Q: What is the target, and where does the binder sit?

A: It is a bacterial protein of the ketopantoate reductase family. The site is mostly helical, with hydrophobic patches, a few charges and exposed backbone at the N-terminus.

Q: Here is the target: MVNVGINQTSAILRAPYNVFQSVPSSYEWAEATMREVVALSQKIGANLTEEDVASFRPILHNMSPNGKTSMLQDVEAGRKTEVEYLAGTVIELGKKYGVSTPINEQLYKIIRIMEDMKTH

And the starting minibinder, 85 residues long: SRFERLRALFIIAALGYLDMKELGFEEAEIERKSFEELREILRSFNPNISDEDIEKLLERFKEYADSGRFGESMDEFAEETMKYL

Backbone model:
């Protein structure tokens, strides 16, 4: 859930953890992304809930403000990210289980564009 | 199908494993939490699975989850696991 919601959002924003700690709309976007995984989990029977989404807020608030997610580090280094595993997998499962994943679809496109820009 | 459900459950478990690694959890805690979830999945599919086979599959799960090709790795892990179920 954190890899899907926080890491991917941080990559497109170029945002260290302090952005999520101090800019509510950034964290709300990340939570909306996580909720697509919750909806998917409920269709599969894996039992992720809104309580799990809420459980990450205090953890993220305690992260080092200047810390960067692993995906943001990949983007900054010009490395290929794990977007295919994260958003790509969520989209695939959403299609199989009839779950809408519009935020992950946009994140996937943006991150792929960012990766392709580096190899233009 | 039974395979597709197993694969999907393993993908969700693997995302949780990676979340704890991202958040800097101690390796012993990551293993304990992830392995407990996997034991519950395995036993829900085969209540008679041996403890020896569970431990073997838990070690294999870590290898597949760490591989960096997660979607493909969970297909392979699910295929391997079906032999015990």
């Amino acid at each position: 859930m954190v890899n899907v919601g926080i890491n991917q959002t941080s990559a497109i924003l170029r945002a260290p953890y302090n952005v999520f700690q101090s800019v509510p709309s950034s964290y709300e976007w990340a939570e909306a992304t996580m909720r697509e995984v919750v909806a998917l989990s409920q269709k599969i029977g894996a039992n992720l809930t809104e309580e799990d989404v809420a459980s990450f807020r205090p953890i993220l608030h305690n992260m080092s403000p200047n810390g960067k997610t692993s995906m943001l580090q990949d983007v900054e280094a010009g490395r290929k990210t794990e977007v295919e595993y994260l958003a790509g997998t969520v989209i695939e499962l959403g299609k199989k289980y009839g779950v809408s994943t519009p935020i992950n679809e946009q994140l996937y496109k943006i991150i792929r564009i960012m990766e392709d820009m580096k190899t233009h | 199908s039974r395979f597709e459900r197993l694969r999907a459950l393993f993908i969700i478990a693997a995302l949780g494993y990676l979340d704890m690694k991202e958040l800097g959890f101690e390796e012993a805690e990551i293993e304990r939490k992830s392995f407990e979830e996997l034991r519950e999945i395995l036993r829900s599919f085969n209540p008679n699975i041996s403890d020896e086979d569970i431990e073997k599959l838990l070690e294999r799960f870590k290898e597949y989850a760490d591989s960096g090709r997660f979607g493909e790795s969970m297909d392979e892990f699910a295929e391997e696991t079906m032999k015990y179920l």

How do they meet?

A: The binder's first helix makes most of the contacts, running from target K96 and Y97, past I44, to N3 and N7. Every structure and binding effect here comes from computational prediction, not laboratory testing. Swaps are always in the binder, and the partners they touch are the target's.

Q: Round 1 is R5I/F70W. R5 hydrogen-bonds to the backbone of target I44, and F70 rests against Y85. Does this favour binding or disfavour it?

A: Strongly disfavours it, in the prediction. No reliable complex emerges. Isoleucine cannot make arginine's hydrogen bond and tryptophan may crowd Y85, but the effects are not separated.

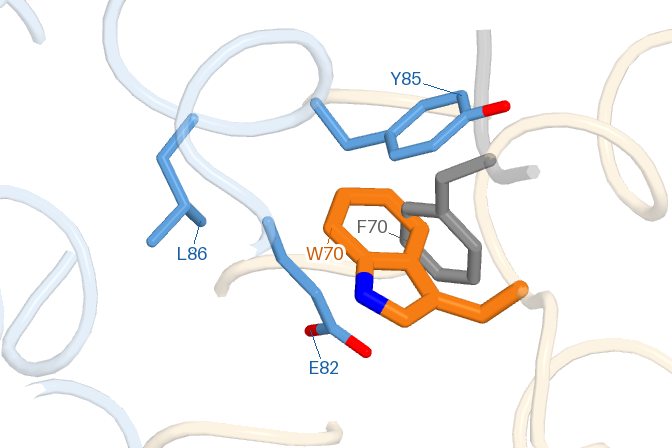
F70W beside target E82, Y85 and L86, with the old side chain gray, the new one orange and target residues blue. In every panel, a dashed line is a polar contact in that particular model; only those that persist from model to model count as bonds in the text.

Q: Round 2 is L9K/N48K. L9 lies against target I44 and A46, while N48 has no steady partner. Beneficial, detrimental or neutral?

A: Neutral, as predicted, so the starting design remains the current lead. K9 meets target G45 instead, perhaps because lysine's long stem can pack while its charge stays in water.

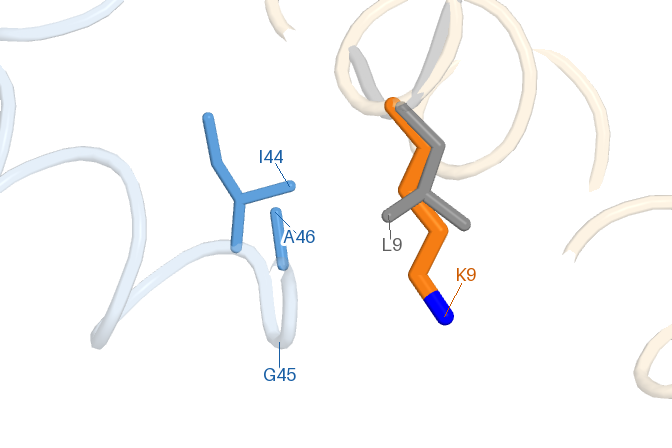
L9K beside target I44, G45 and A46.

Q: Round 3 is L9V/L18F/D19K/E22Q. Beyond L9's packing, L18's backbone bonds to target N3, D19 to the backbone of M1, V2 and N3, and E22 to N7 and S70. Does binding get worse or better?

A: Much worse, the model predicts, with no dependable placement. Aspartate suits exposed backbone NH groups, which lysine cannot accept bonds from, so D19K is one suspect.

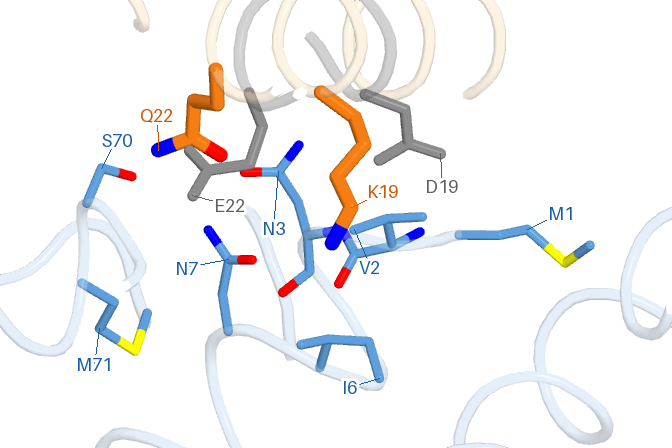
D19K/E22Q laid onto the earlier pose, near target M1, V2, N3, N7 and S70.

Q: Round 4 is R7E/D19E. R7 forms a salt bridge with target E92, close to K96, and D19 holds the N-terminus. Does this outperform the current lead?

A: No, it is predicted to underperform badly, without a settled complex. E7 may repel E92, and glutamate at 19 may reach too far despite keeping the charge.

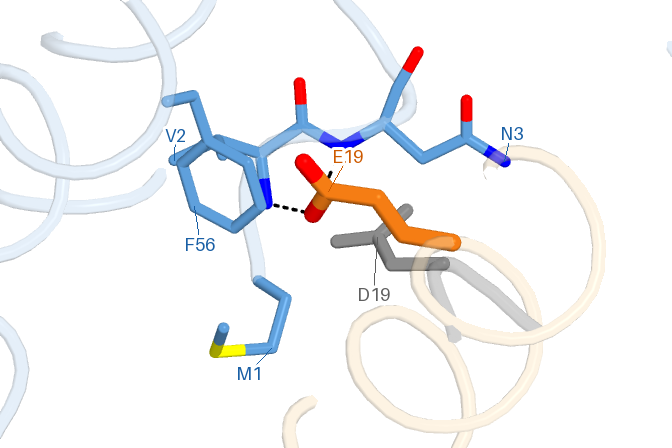
D19E beside target M1, V2, N3 and F56.

Q: Round 5 is L9I/A14L/E22K/L23Y. L9 and E22 sit as before, A14 has no steady partner, and L23 nestles against target V2, F56 and I59. Is binding gained or reduced?

A: Sharply reduced, as modelled, and the placement is uncertain. Lysine may disrupt the bonds to N7 and S70, and tyrosine may be too large or polar for leucine's patch.

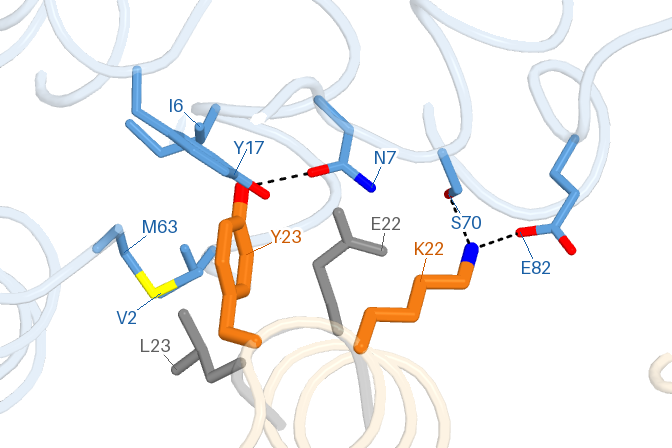
E22K/L23Y near target V2, N7, Y17, M63 and S70.

Q: Round 6 is F10L/F70I. F10 has no steady target contact, and F70 leans on Y85. What happens to binding?

A: Predicted binding improves, and this becomes the current lead. I70 only grazes Y85, while binder E40 gains a hydrogen bond to target N47. Smaller side chains may help the binder settle, but the contacts do not clearly explain the gain.

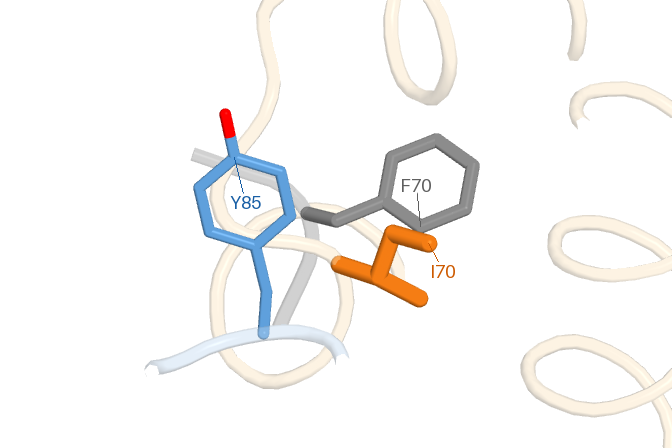
F70I beside target Y85.

Q: Round 7 is L9Y/L18Q/R69L/I70L. L9 touches target I44 and A46, L18 bonds to N3, and R69 lies against Y85, which I70 grazes. Is binding favoured or disfavoured?

A: Heavily disfavoured, by prediction. Y9 adds a bond to target G45's backbone, Q18 keeps the N3 bond, and both new leucines touch Y85. Binder E40 loses N47, but these contacts hardly explain so large a drop.

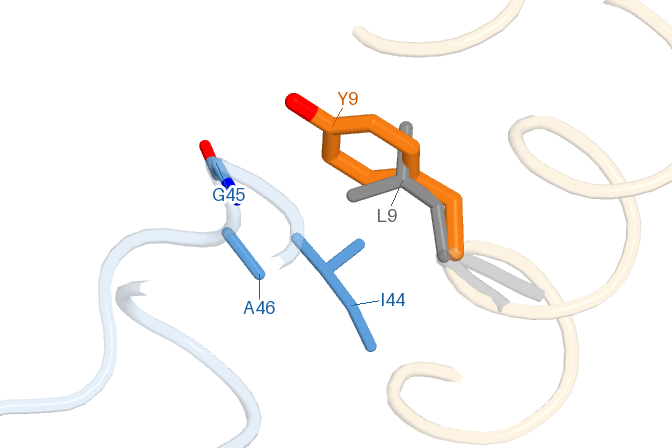
L9Y beside target I44, G45 and A46.

Q: Round 8 is L18I/L23V, at the backbone bond to target N3 and the patch of V2, F56 and I59. Beneficial, detrimental or neutral?

A: Very detrimental, as computed. I18 scarcely reaches N3, V23 trades F56 for M63, and binder E22 loses its bond to N7. Both new side chains are beta-branched, which helices tend to dislike, so this stretch may shift.

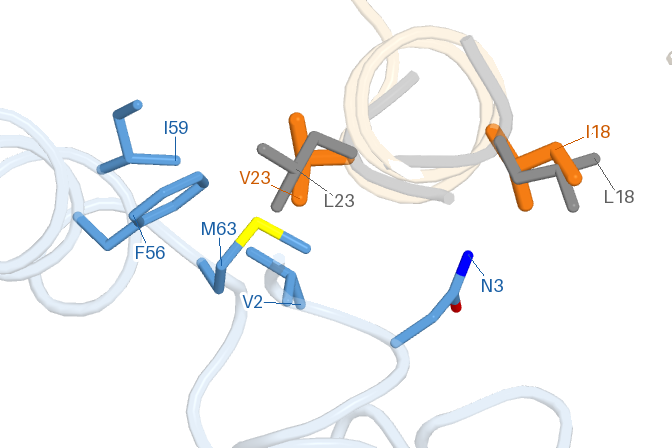
L18I/L23V near target V2, N3, F56, I59 and M63.

Q: Round 9 is L9I/L15I. L9 meets target I44 and A46, and L15 brushes M1, V4, Y85 and L86. Is binding worse or better?

A: Far worse, in the model. I15 packs against V4 and L86, and I9 keeps only I44. Some packing appears elsewhere, but binder I11 loses L93, and L18 and E22 lose their bonds to N3 and N7. Beta-branching may again displace the helix.

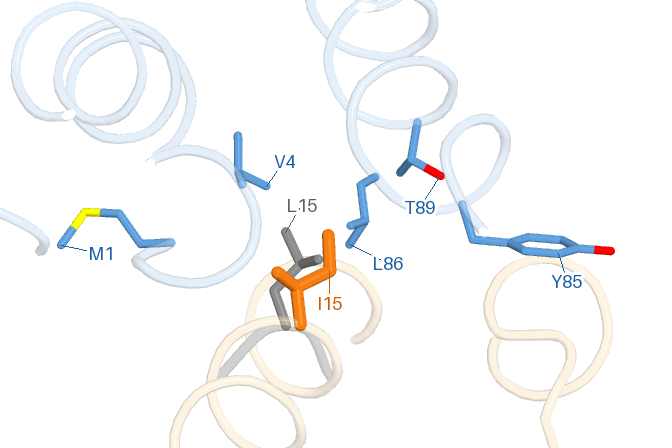
L15I among target M1, V4, Y85, L86 and T89.

Q: Round 10 is A8I/L9S. A8 tucks against target I44 and Y97, with L9 alongside on I44 and A46. Does this outperform the current lead?

A: No, its predicted binding falls far short, with no trustworthy arrangement. Isoleucine may overfill alanine's space, while serine offers little hydrophobic surface.

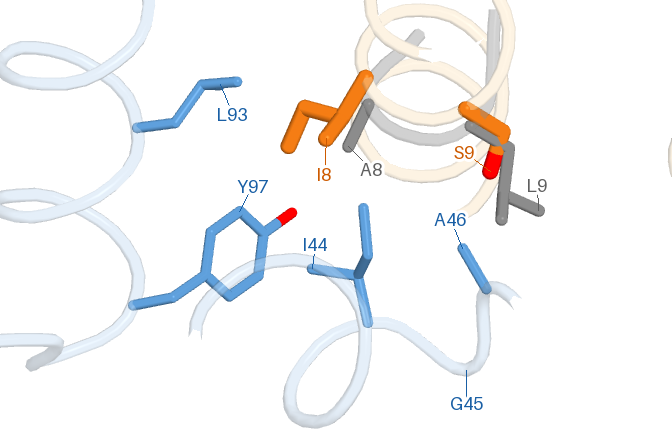
A8I/L9S near target I44, G45, A46, L93 and Y97.

Q: Round 11 is E4L/I11V/E22M/L23F. E4 pairs with target K96, I11 touches T89 and L93, E22 bonds to N7 and S70, and L23 occupies the F56 patch. Is binding gained or reduced?

A: Greatly reduced, the prediction says, and no clear complex forms. Removing both carboxylates probably costs polar contacts, though the resized hydrophobic residues could matter too.

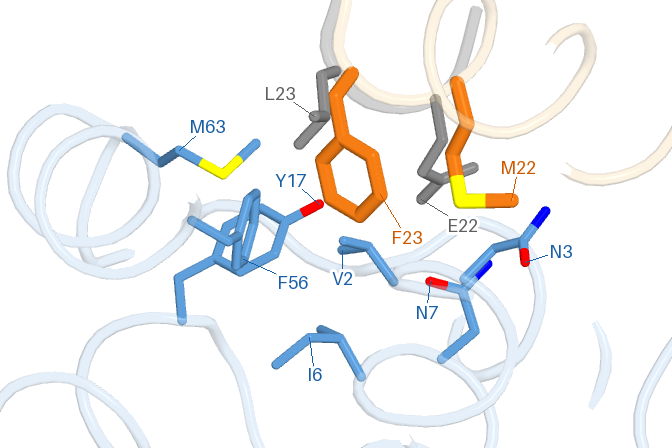
E22M/L23F near target V2, N7, Y17, F56 and M63.

Q: Round 12 is E22K/G68T. E22 holds target N7 and S70, and G68, in a loop, skims Y85. What happens to binding?

A: It is expected to deteriorate severely, with the placement unresolved. Lysine cannot replace glutamate as a hydrogen-bond acceptor, but losing glycine's flexibility could also be responsible.

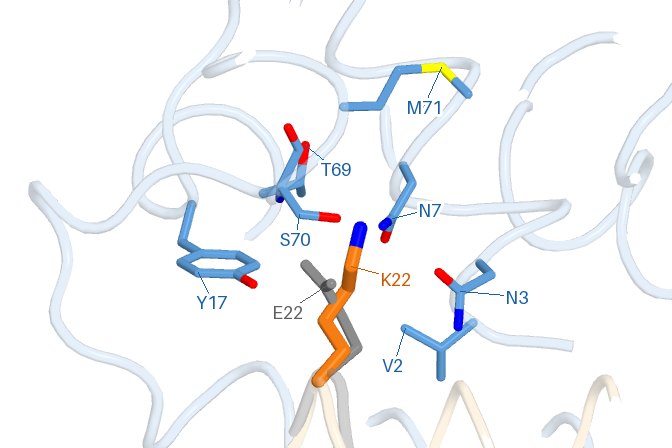
E22K laid onto the earlier pose, near target N7, Y17, T69 and S70.

Q: Round 13 is E4W/R5I/I12T/R69I. In the current lead, E4 pairs with target K96, R5 brushes I44, G45 and Y97, I12 touches L48, and R69 meets Y85. Does this favour binding or disfavour it?

A: Strongly disfavours it, as modelled, leaving no reliable contacts to read. A lost salt bridge and a polar threonine facing L48 are plausible contributors.

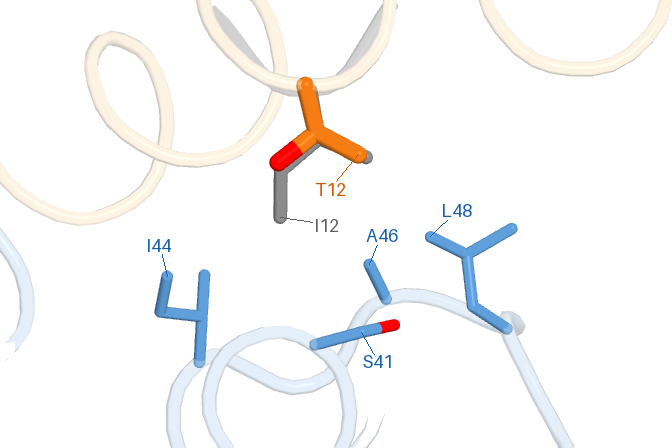
I12T laid onto the earlier pose, near target S41, I44, A46 and L48.

Q: Round 14 is E4D/L9K/L58F/E79K. E4 pairs with target K96 and bonds through its backbone to Y97, and L9 touches I44 and A46. L58 and E79 lack steady partners. Beneficial, detrimental or neutral?

A: Beneficial, by prediction, and it becomes the current lead. D4 keeps both interactions, K9 moves to target G45, and binder E40 loses N47, so that bond seems dispensable. The contacts do not explain the gain, and L9K was earlier part of a neutral pair, so no single swap earns the credit.

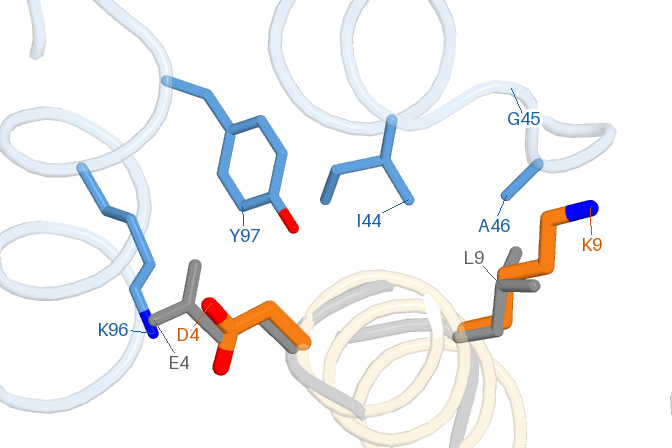
E4D/L9K near target I44, G45, A46, K96 and Y97.

Q: Round 15 is D4F/R7E/D19A/E22Q. D4 and R7 pair with target K96 and E92, D19 holds the N-terminus, and E22 bonds to N7 and S70. Does binding get worse or better?

A: Much worse, as computed, with no convincing complex. Polar anchors at both ends of the helix are probably weakened together.

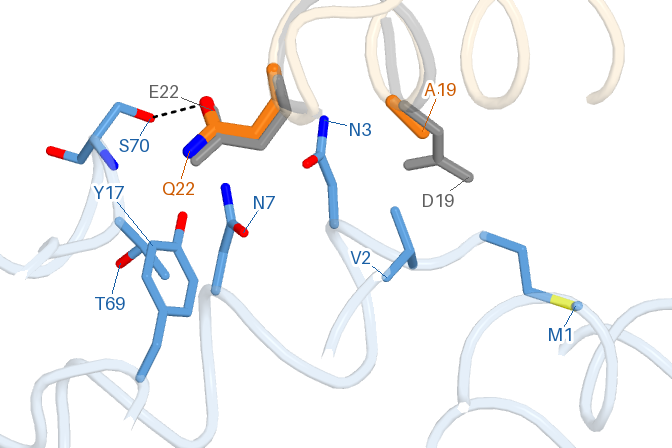
D19A/E22Q near target M1, V2, N3, N7 and S70.

Q: Round 16 is D4S/K9H/E37F/R69K. D4 pairs with target K96, K9 touches G45, E37 grazes N47, and R69 both packs against and hydrogen-bonds to Y85. Does this outperform the current lead?

A: No, it is predicted to underperform by a wide margin, and its position is unclear. Serine cannot form the salt bridge, and lysine may suit Y85's ring less than arginine's flat tip does.

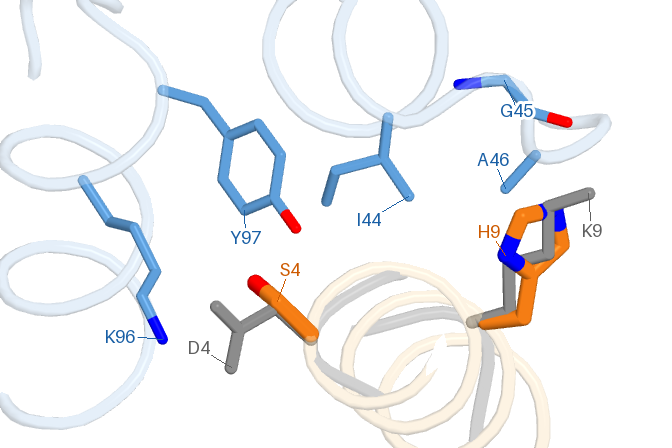
D4S/K9H laid onto the earlier pose, near target G45, K96 and Y97.

Q: Round 17 is R5I/K9W/D19I/I70F. R5 and D19 bond to target backbone at I44 and the N-terminus, K9 meets G45, and I70 brushes Y85 and T89. Is binding gained or reduced?

A: Steeply reduced, in the prediction, without a credible placement. Neither new isoleucine side chain can hydrogen-bond, which may explain it, though the added aromatic bulk could also hurt.

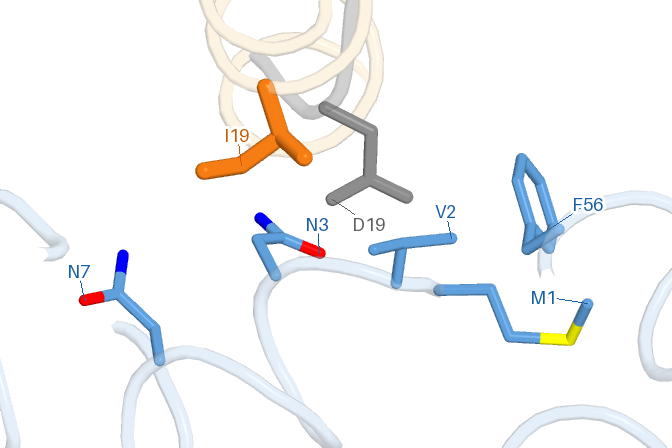
D19I beside target M1, V2, N3, N7 and F56.

Q: Which design comes out best overall?

A: The round 14 design, carrying E4D/L9K/F10L/L58F/F70I/E79K. It is predicted to bind better than the start, with a confidently modelled interface.

Its sequence: SRFDRLRAKLIIAALGYLDMKELGFEEAEIERKSFEELREILRSFNPNISDEDIEKLFERFKEYADSGRIGESMDEFAKETMKYL

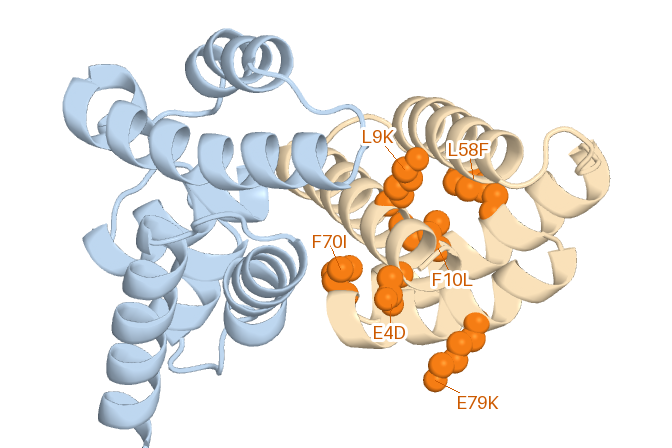
The whole final complex, with the target pale blue, the binder pale orange and side chains that differ from the start as orange spheres.

Q: What does this target want from a binder?

A: The predictions favour a helix with polar anchors at both ends. At one end, an acid at binder position 4 pairs with target K96, R7 pairs with E92, and R5 bonds to I44's backbone. At the other, binder D19 holds the target's N-terminal backbone and E22 bonds to N7 and S70.

Hydrophobic packing comes from a small A8 against target I44 and Y97, I11 against T89 and L93, I12 against A46 and L48, and L23 against V2, F56 and I59. Binder position 9 accepts leucine or lysine, and R69 suits target Y85.

Since swaps always come in groups, the warnings are inferences. Every variant altering binder D19 or E22 is predicted to bind far worse. The predictions also argue against removing the acid at 4, reversing R7's charge, resizing L23 or adding beta-branched residues along the first helix.